# Designing a helical minibinder against LexA

The target is LexA from Eubacteriales, the repressor of the bacterial DNA damage response. All structures and binding changes here come from computation, and none has been checked by experiment.

Target sequence: MKKALTRKQEESYQCILRYTNEHGYPPTIREFGKLIGVKSTSSAFSRIKQLELNGYIRRIPASPRAIEIL

Starting binder: SKQLELQILVVELMEEYQEEIDEQMPELDEETKEEIEEIKKEMFFAKDVKEAIDELENALLKLLKKYKDNPAAVRIGNILLSIVRKLRARAQ

Predicted complex (target, then binder):
Amino acid sequence: MKKALTRKQEESYQCILRYTNEHGYPPTIREFGKLIGVKSTSSAFSRIKQLELNGYIRRIPASPRAIEIL
Amino acid sequence: SKQLELQILVVELMEEYQEEIDEQMPELDEETKEEIEEIKKEMFFAKDVKEAIDELENALLKLLKKYKDNPAAVRIGNILLSIVRKLRARAQ
Repeated sequence: MKKALTRKQEESYQCILRYTNEHGYPPTIREFGKLIGVKSTSSAFSRIKQLELNGYIRRIPASPRAIEIL
Repeated sequence: SKQLELQILVVELMEEYQEEIDEQMPELDEETKEEIEEIKKEMFFAKDVKEAIDELENALLKLLKKYKDNPAAVRIGNILLSIVRKLRARAQ
């Protein structure tokens, strides 16, 4: 069950959706960080974890494109 | 659940210290950065945070010993170690 996202979380989720629609595959976590304008991997990891906890994506271990849209 | 509570706490604590960690990251060589990034990744994405606590603490203690002469690595290591110890306290 998906929980409501904050504005920043929603914008981040939409970035993943747009990228995936345009390319046919999700961004890497590094590409995602660039898309949302964060400078550190911790910020990118945190945002991915937030989206995962809210039910929008899942992280796929050992995958270079580790984001799965739910 | 306790797992969800711990996952939320990881996010909150890592965000609380994010600027301080980022300030030190440029002072690290690539090997040290990679080790820190793997620890961060495990903090955020461990399948079971409670079970990962001992492994994370041990990795951080080894990192602190290995890089004891690098002040930036020591500062980051101590920040991450304090986070892990707070996770342990909440997991009890």

The 92-residue binder meets the target with two helices, mostly along the target helix running from T41 to L53. From the binder's first helix, Q7 and V11 rest near target K49, while E15, Q18 and D22 hydrogen-bond to target Q50, S46, S42 and S40. From its second, E37 and K40 bond to target T41 and S42, and K40, K41, F44 and F45 gather around target F45. Each variant is made from the parent sequence, meaning the best design so far, and compared with it.

1. The first variant combines M14V, F44K and E51K. Binder M14 grazes target S42, E51 has no steady partner, and F44 lies against target F45, S46 and K49, with a backbone hydrogen bond to K49. The complex is likely far looser than with the parent sequence, and no reliable pose emerges. Swapping a ring for a positive charge beside target K49 is a plausible cause, though the substitutions cannot be separated.

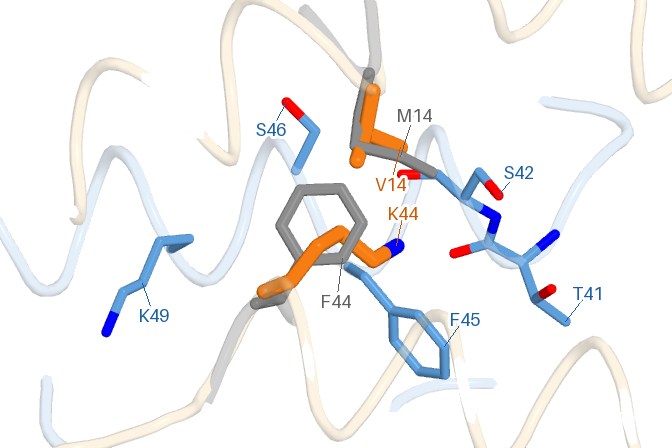
F44K and M14V laid onto the parent pose near target F45, S46 and K49, with old side chains gray, new ones orange and target residues blue. Each close-up shows one of several predicted models, with close polar atoms joined by dashes; the discussion ignores those that don't recur across predictions.

2. Next come D22F, E37L and F44I. Binder D22 hydrogen-bonds to target S40, E37 does so to T41, and F44 sits against target F45. The binder is expected to bind much less tightly, and its placement becomes uncertain. Two hydrogen-bonding groups and the ring at 44 go at once, and any of these losses could matter.

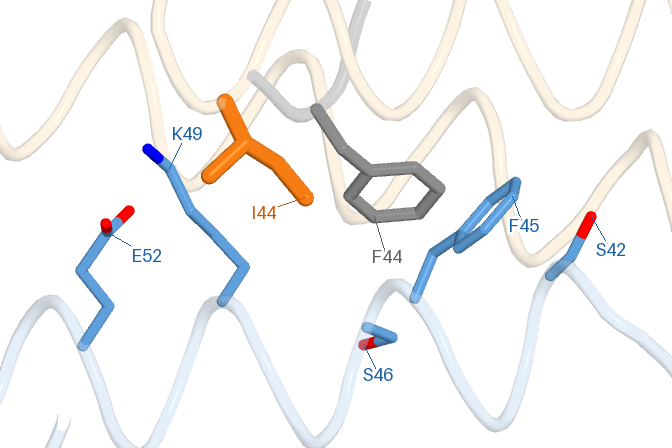
F44I laid onto the parent pose near target F45, S46 and K49.

3. F44W alone enlarges the ring that meets target F45, S46 and K49. This sequence is predicted to bind far more loosely, with no dependable pose. Tryptophan is still aromatic, so its wider double ring probably does not fit here.

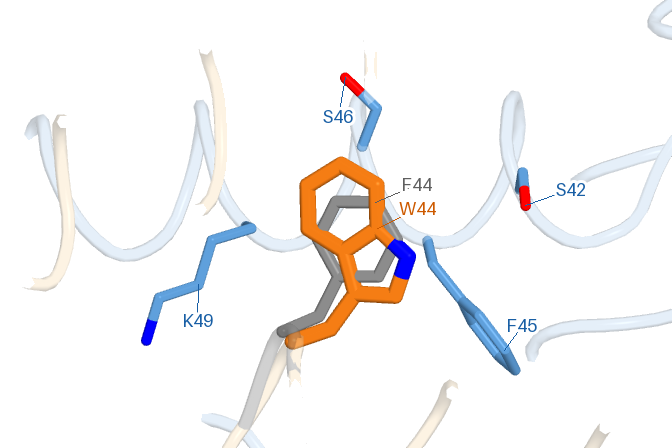
F44W with target S42, F45, S46 and K49.

4. I8Y, V11Q and E15H all change the first helix. Binder I8 brushes target L53, V11 touches K49 and Q50, and E15 bonds to S46 and Q50. The model suggests much lower affinity and cannot settle on an arrangement. A longer, polar residue at 11 or the loss of E15's bonds might be responsible.

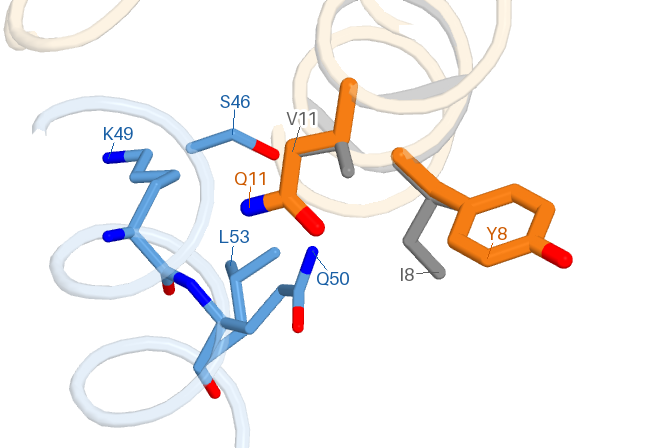
V11Q and I8Y laid onto the parent pose near target K49, Q50 and L53.

5. Q18R replaces a glutamine that hydrogen-bonds to target S40 and S42. Against the parent sequence, its predicted binding is worse. The arginine only skims target S43, and binder D22 loses its bond to S40, while E37 and K40 loosen their contact with target T41 and F45. In this setting, the longer side chain seems to unsettle the neighboring contacts.

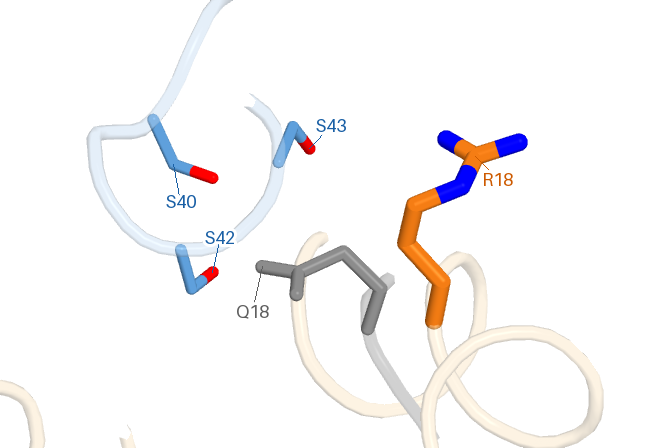
Q18R with target S40, S42 and S43.

6. This variant carries E15L, D22S and F45H. Binder E15 and D22 bond to target S46, Q50 and S40, and binder F45 nestles among target F45, I48, K49 and R59. The modelled grip is far worse, and the binder finds no clear seat. Histidine may be too polar for that patch, but leucine also cannot make E15's bonds.

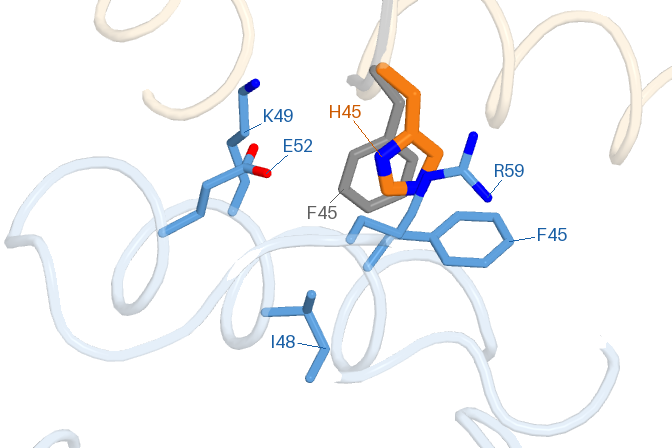
F45H laid onto the parent pose near target F45, I48, K49 and R59.

7. Q18F, E37D and F44I alter the residues facing target S40 and S42, T41, and F45, respectively. The complex is likely much looser, with no trustworthy pose. Phenylalanine cannot hydrogen-bond to the serines, aspartate may fall short of T41, and isoleucine lacks a flat ring, so there are several suspects.

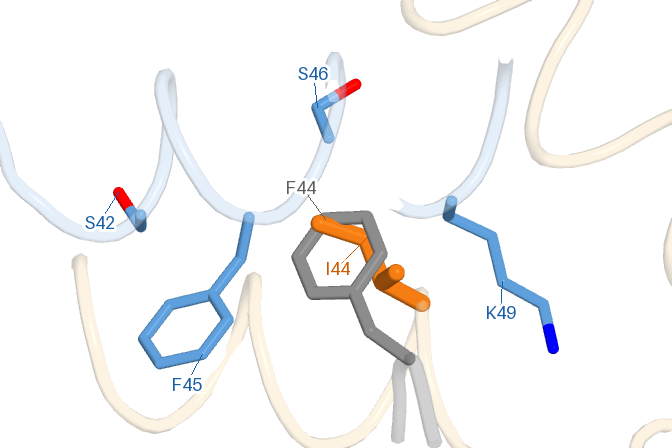
F44I with target S42, F45, S46 and K49.

8. Q18R returns alongside K40T and K41Y. Binder Q18 bonds to target S40 and S42, K40 bonds to S42, and both lysines touch target F45. The binder is expected to bind more tightly, and this becomes the parent sequence. T40 keeps the S42 bond, and Y41 lies against target F45 while adding a hydrogen bond to R59. Binder D22 gains contacts with target K39 and S43, and M25 with S40, though Q7 leaves K49. R18 still only skims S43 and was unfavorable alone, so the gain probably depends on T40, Y41 or both.

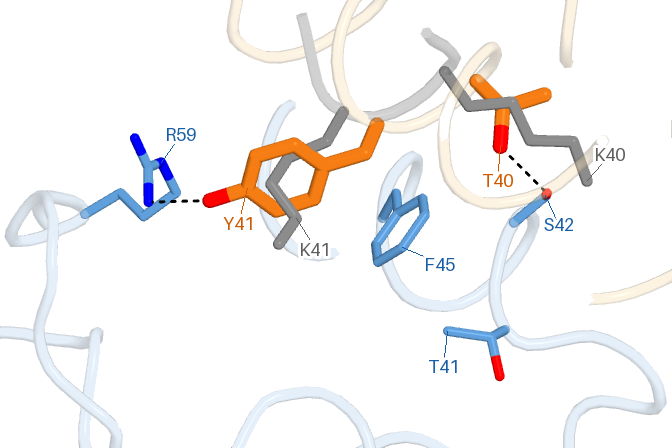
K40T and K41Y with target T41, S42, F45 and R59.

9. E37T, T40W and F45Q change the second helix. Binder E37 and T40 bond to target T41 and S42, and binder F45 occupies its patch, which now includes target I29. This sequence is predicted to bind far more loosely, and its position is unresolved. Bulk at 40, a shorter reach at 37 and polarity at 45 could each contribute.

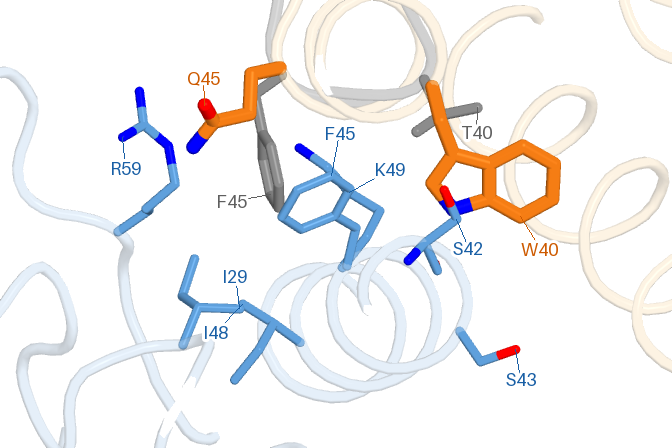
F45Q and T40W laid onto the parent pose near target I29, S42, F45 and I48.

10. V11E changes the small side chain resting against target K49 and Q50. The model suggests a large drop in affinity and offers no reliable pose. Although a lysine is close by, valine probably meets its nonpolar stem, where a partly buried charge would be costly.

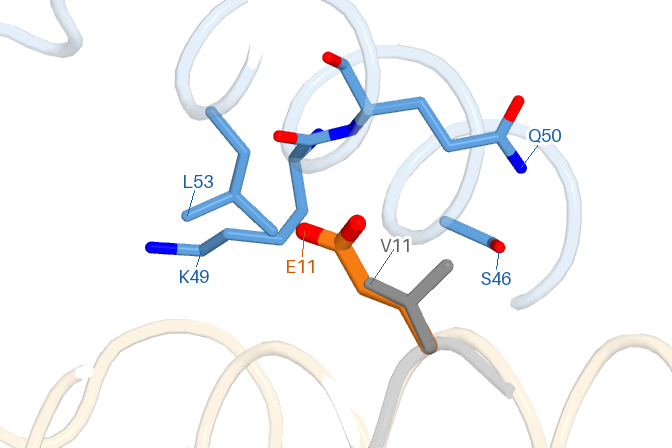
V11E laid onto the parent pose near target K49 and Q50.

11. E37R reverses the charge of the residue bonded to target T41. Predicted binding is far worse than for the parent sequence, and the binder has no well-defined position. Arginine cannot accept hydrogen bonds as glutamate does, and this positively charged target surface may repel it.

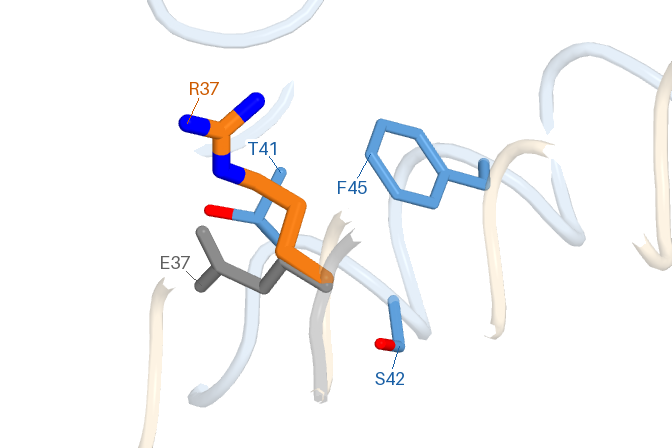
E37R laid onto the parent pose near target T41, S42 and F45.

12. D29P falls in a binder loop with no steady target contact. The modelled grip is about the same, and the substitution is not kept. Proline makes no lasting contact either, and the loop apparently tolerates its rigidity.

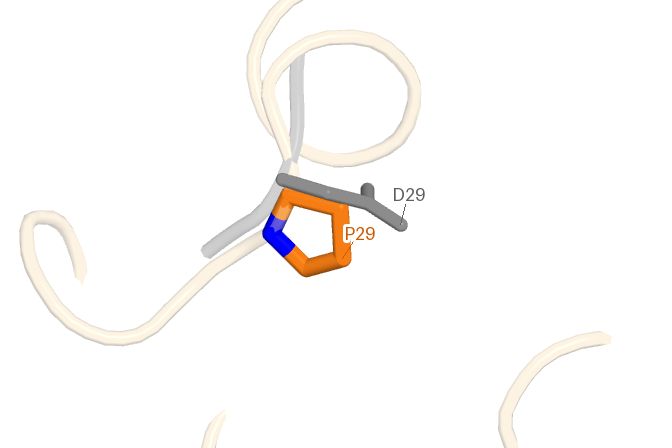
D29P, with no target residue close enough to be drawn.

13. R18Q restores the original glutamine, together with D22Q and F45L. Binder R18 grazes target S43, D22 touches K39 and bonds to S40 and S43, and binder F45 sits by target I29, F45 and I48. The complex is likely far looser, with no convincing pose. Losing the charge near target K39 or the ring at 45 could explain it.

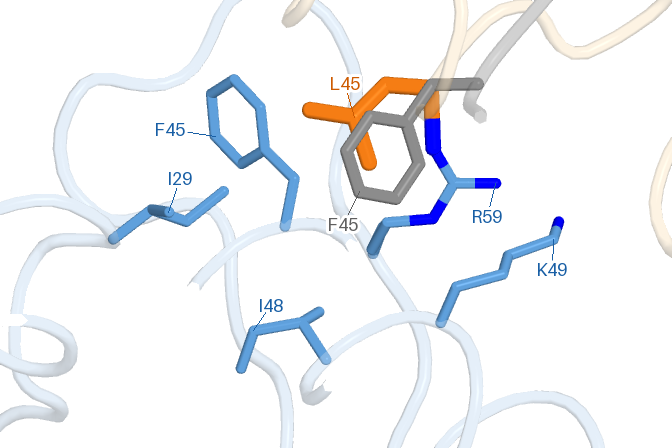
F45L with target I29, F45, I48, K49 and R59.

14. F44Y adds a hydroxyl to the ring against target F45, S46 and K49. The binder is expected to bind more tightly, and this becomes the parent sequence. Y44 keeps the same contacts, including the backbone bond. Elsewhere, binder R18 gains hydrogen bonds to target S40 and to the side chain and backbone of S42, while E15 loses its bond to Q50 and T40 its bond to S42. A small shift in seating may be responsible, since Y44's own contacts do not explain the gain.

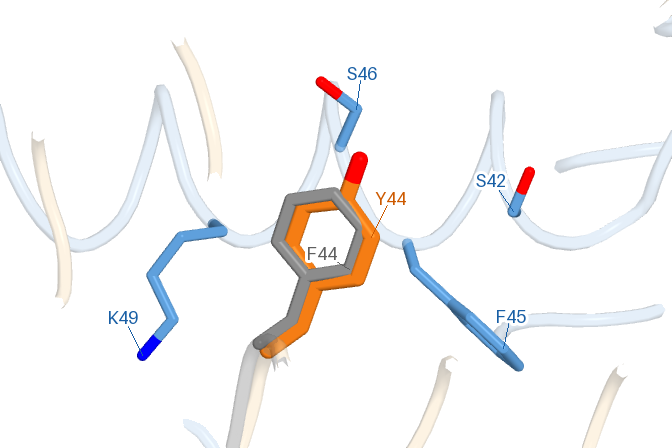
F44Y with target S42, F45, S46 and K49.

15. R18S, Y41M and Y44I come together. Binder R18 bonds to target S40, S42 and S43, both tyrosines touch target F45, and Y41 bonds to R59. This sequence is predicted to bind far more loosely. S18 only brushes S43, M41 loses the R59 bond, and I44 keeps its neighbors but loses the backbone bond to K49. Binder E15 trades its S46 bond for a salt bridge with target R47, which apparently cannot offset these losses.

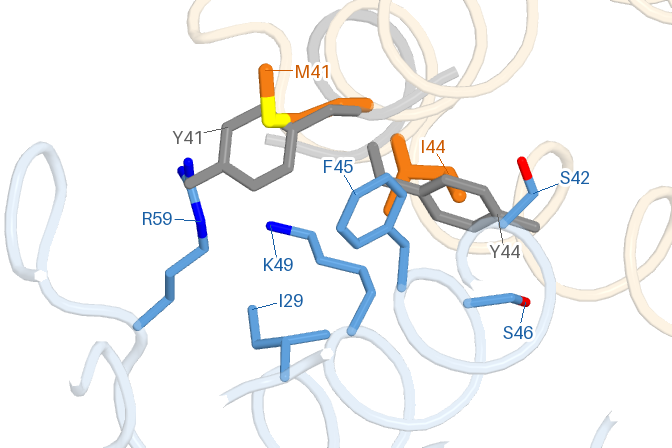
Y44I and Y41M with target F45, S46, K49 and R59.

16. R18K, T40V and F45L are all fairly conservative. Binder R18 holds the target serines, T40 touches target S42 and F45, and binder F45 fills the patch by target I48. The model suggests much lower affinity and cannot place the binder reliably. Lysine offers fewer hydrogen-bond donors than arginine, and leucine may cover the patch poorly, but neither is tested alone.

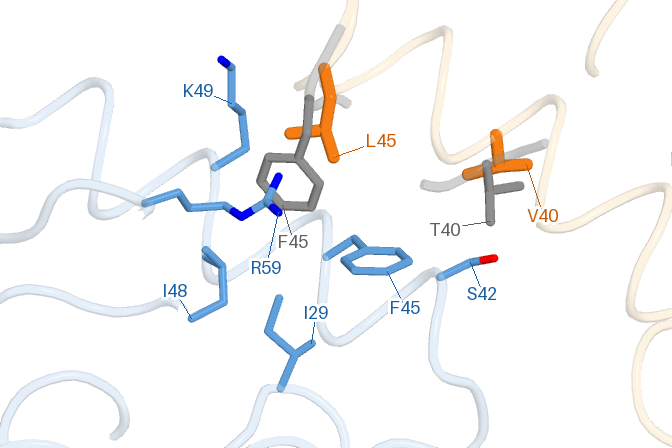
F45L and T40V with target S42, F45, I48 and R59.

17. This variant has R18Y, M25L and Y44S. Binder R18 bonds to the target serines, M25 touches S40, and Y44 meets target F45, S46 and K49. Its predicted binding is far worse than the parent's. Y18 bonds to target K8 and R47 instead, L25 still touches S40, and S44 reaches only target F45. Binder E37 also loses its T41 bond. The missing ring and serine bonds are the likeliest causes.

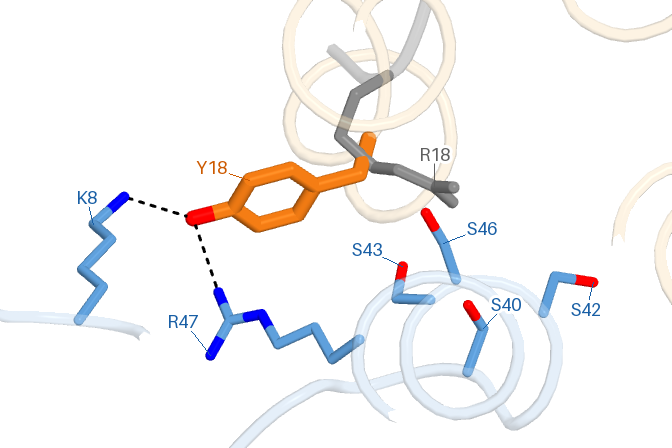
R18Y with target K8, S40, S42, S43 and R47.

The best design overall is variant 14, which carries Q18R, K40T, K41Y and F44Y. It has a confidently modelled interface and is predicted to bind far better than the starting design.

Final binder: SKQLELQILVVELMEEYREEIDEQMPELDEETKEEIEEITYEMYFAKDVKEAIDELENALLKLLKKYKDNPAAVRIGNILLSIVRKLRARAQ

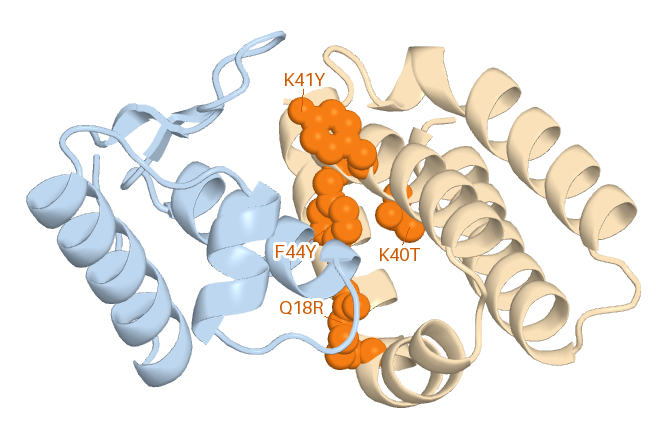
The final complex, with the target pale blue, the binder pale orange and side chains that differ from the start as orange spheres.

The predictions favor a cluster of aromatic rings around target F45. At binder position 44, tyrosine does best, phenylalanine is workable and tryptophan appears too wide. Tyrosine at 41 also reaches target R59, and phenylalanine at 45 covers the patch by target I29 and I48. Every variant that removes one of these rings fares poorly, though always alongside other substitutions.

Around that cluster, the predictions favor hydrogen-bonding side chains: E15 for target S46, and R18 and D22 for the serines at 40 to 43. Arginine at 18 is favored only in context, here with T40, Y41 and Y44. Position 37 suits glutamate, which bonds to target T41 and forms a salt bridge with R30 in the final model, and position 11 suits a small nonpolar residue. The clearest things to avoid are tryptophan at 44, glutamate at 11 and arginine at 37, each predicted to weaken binding greatly on its own.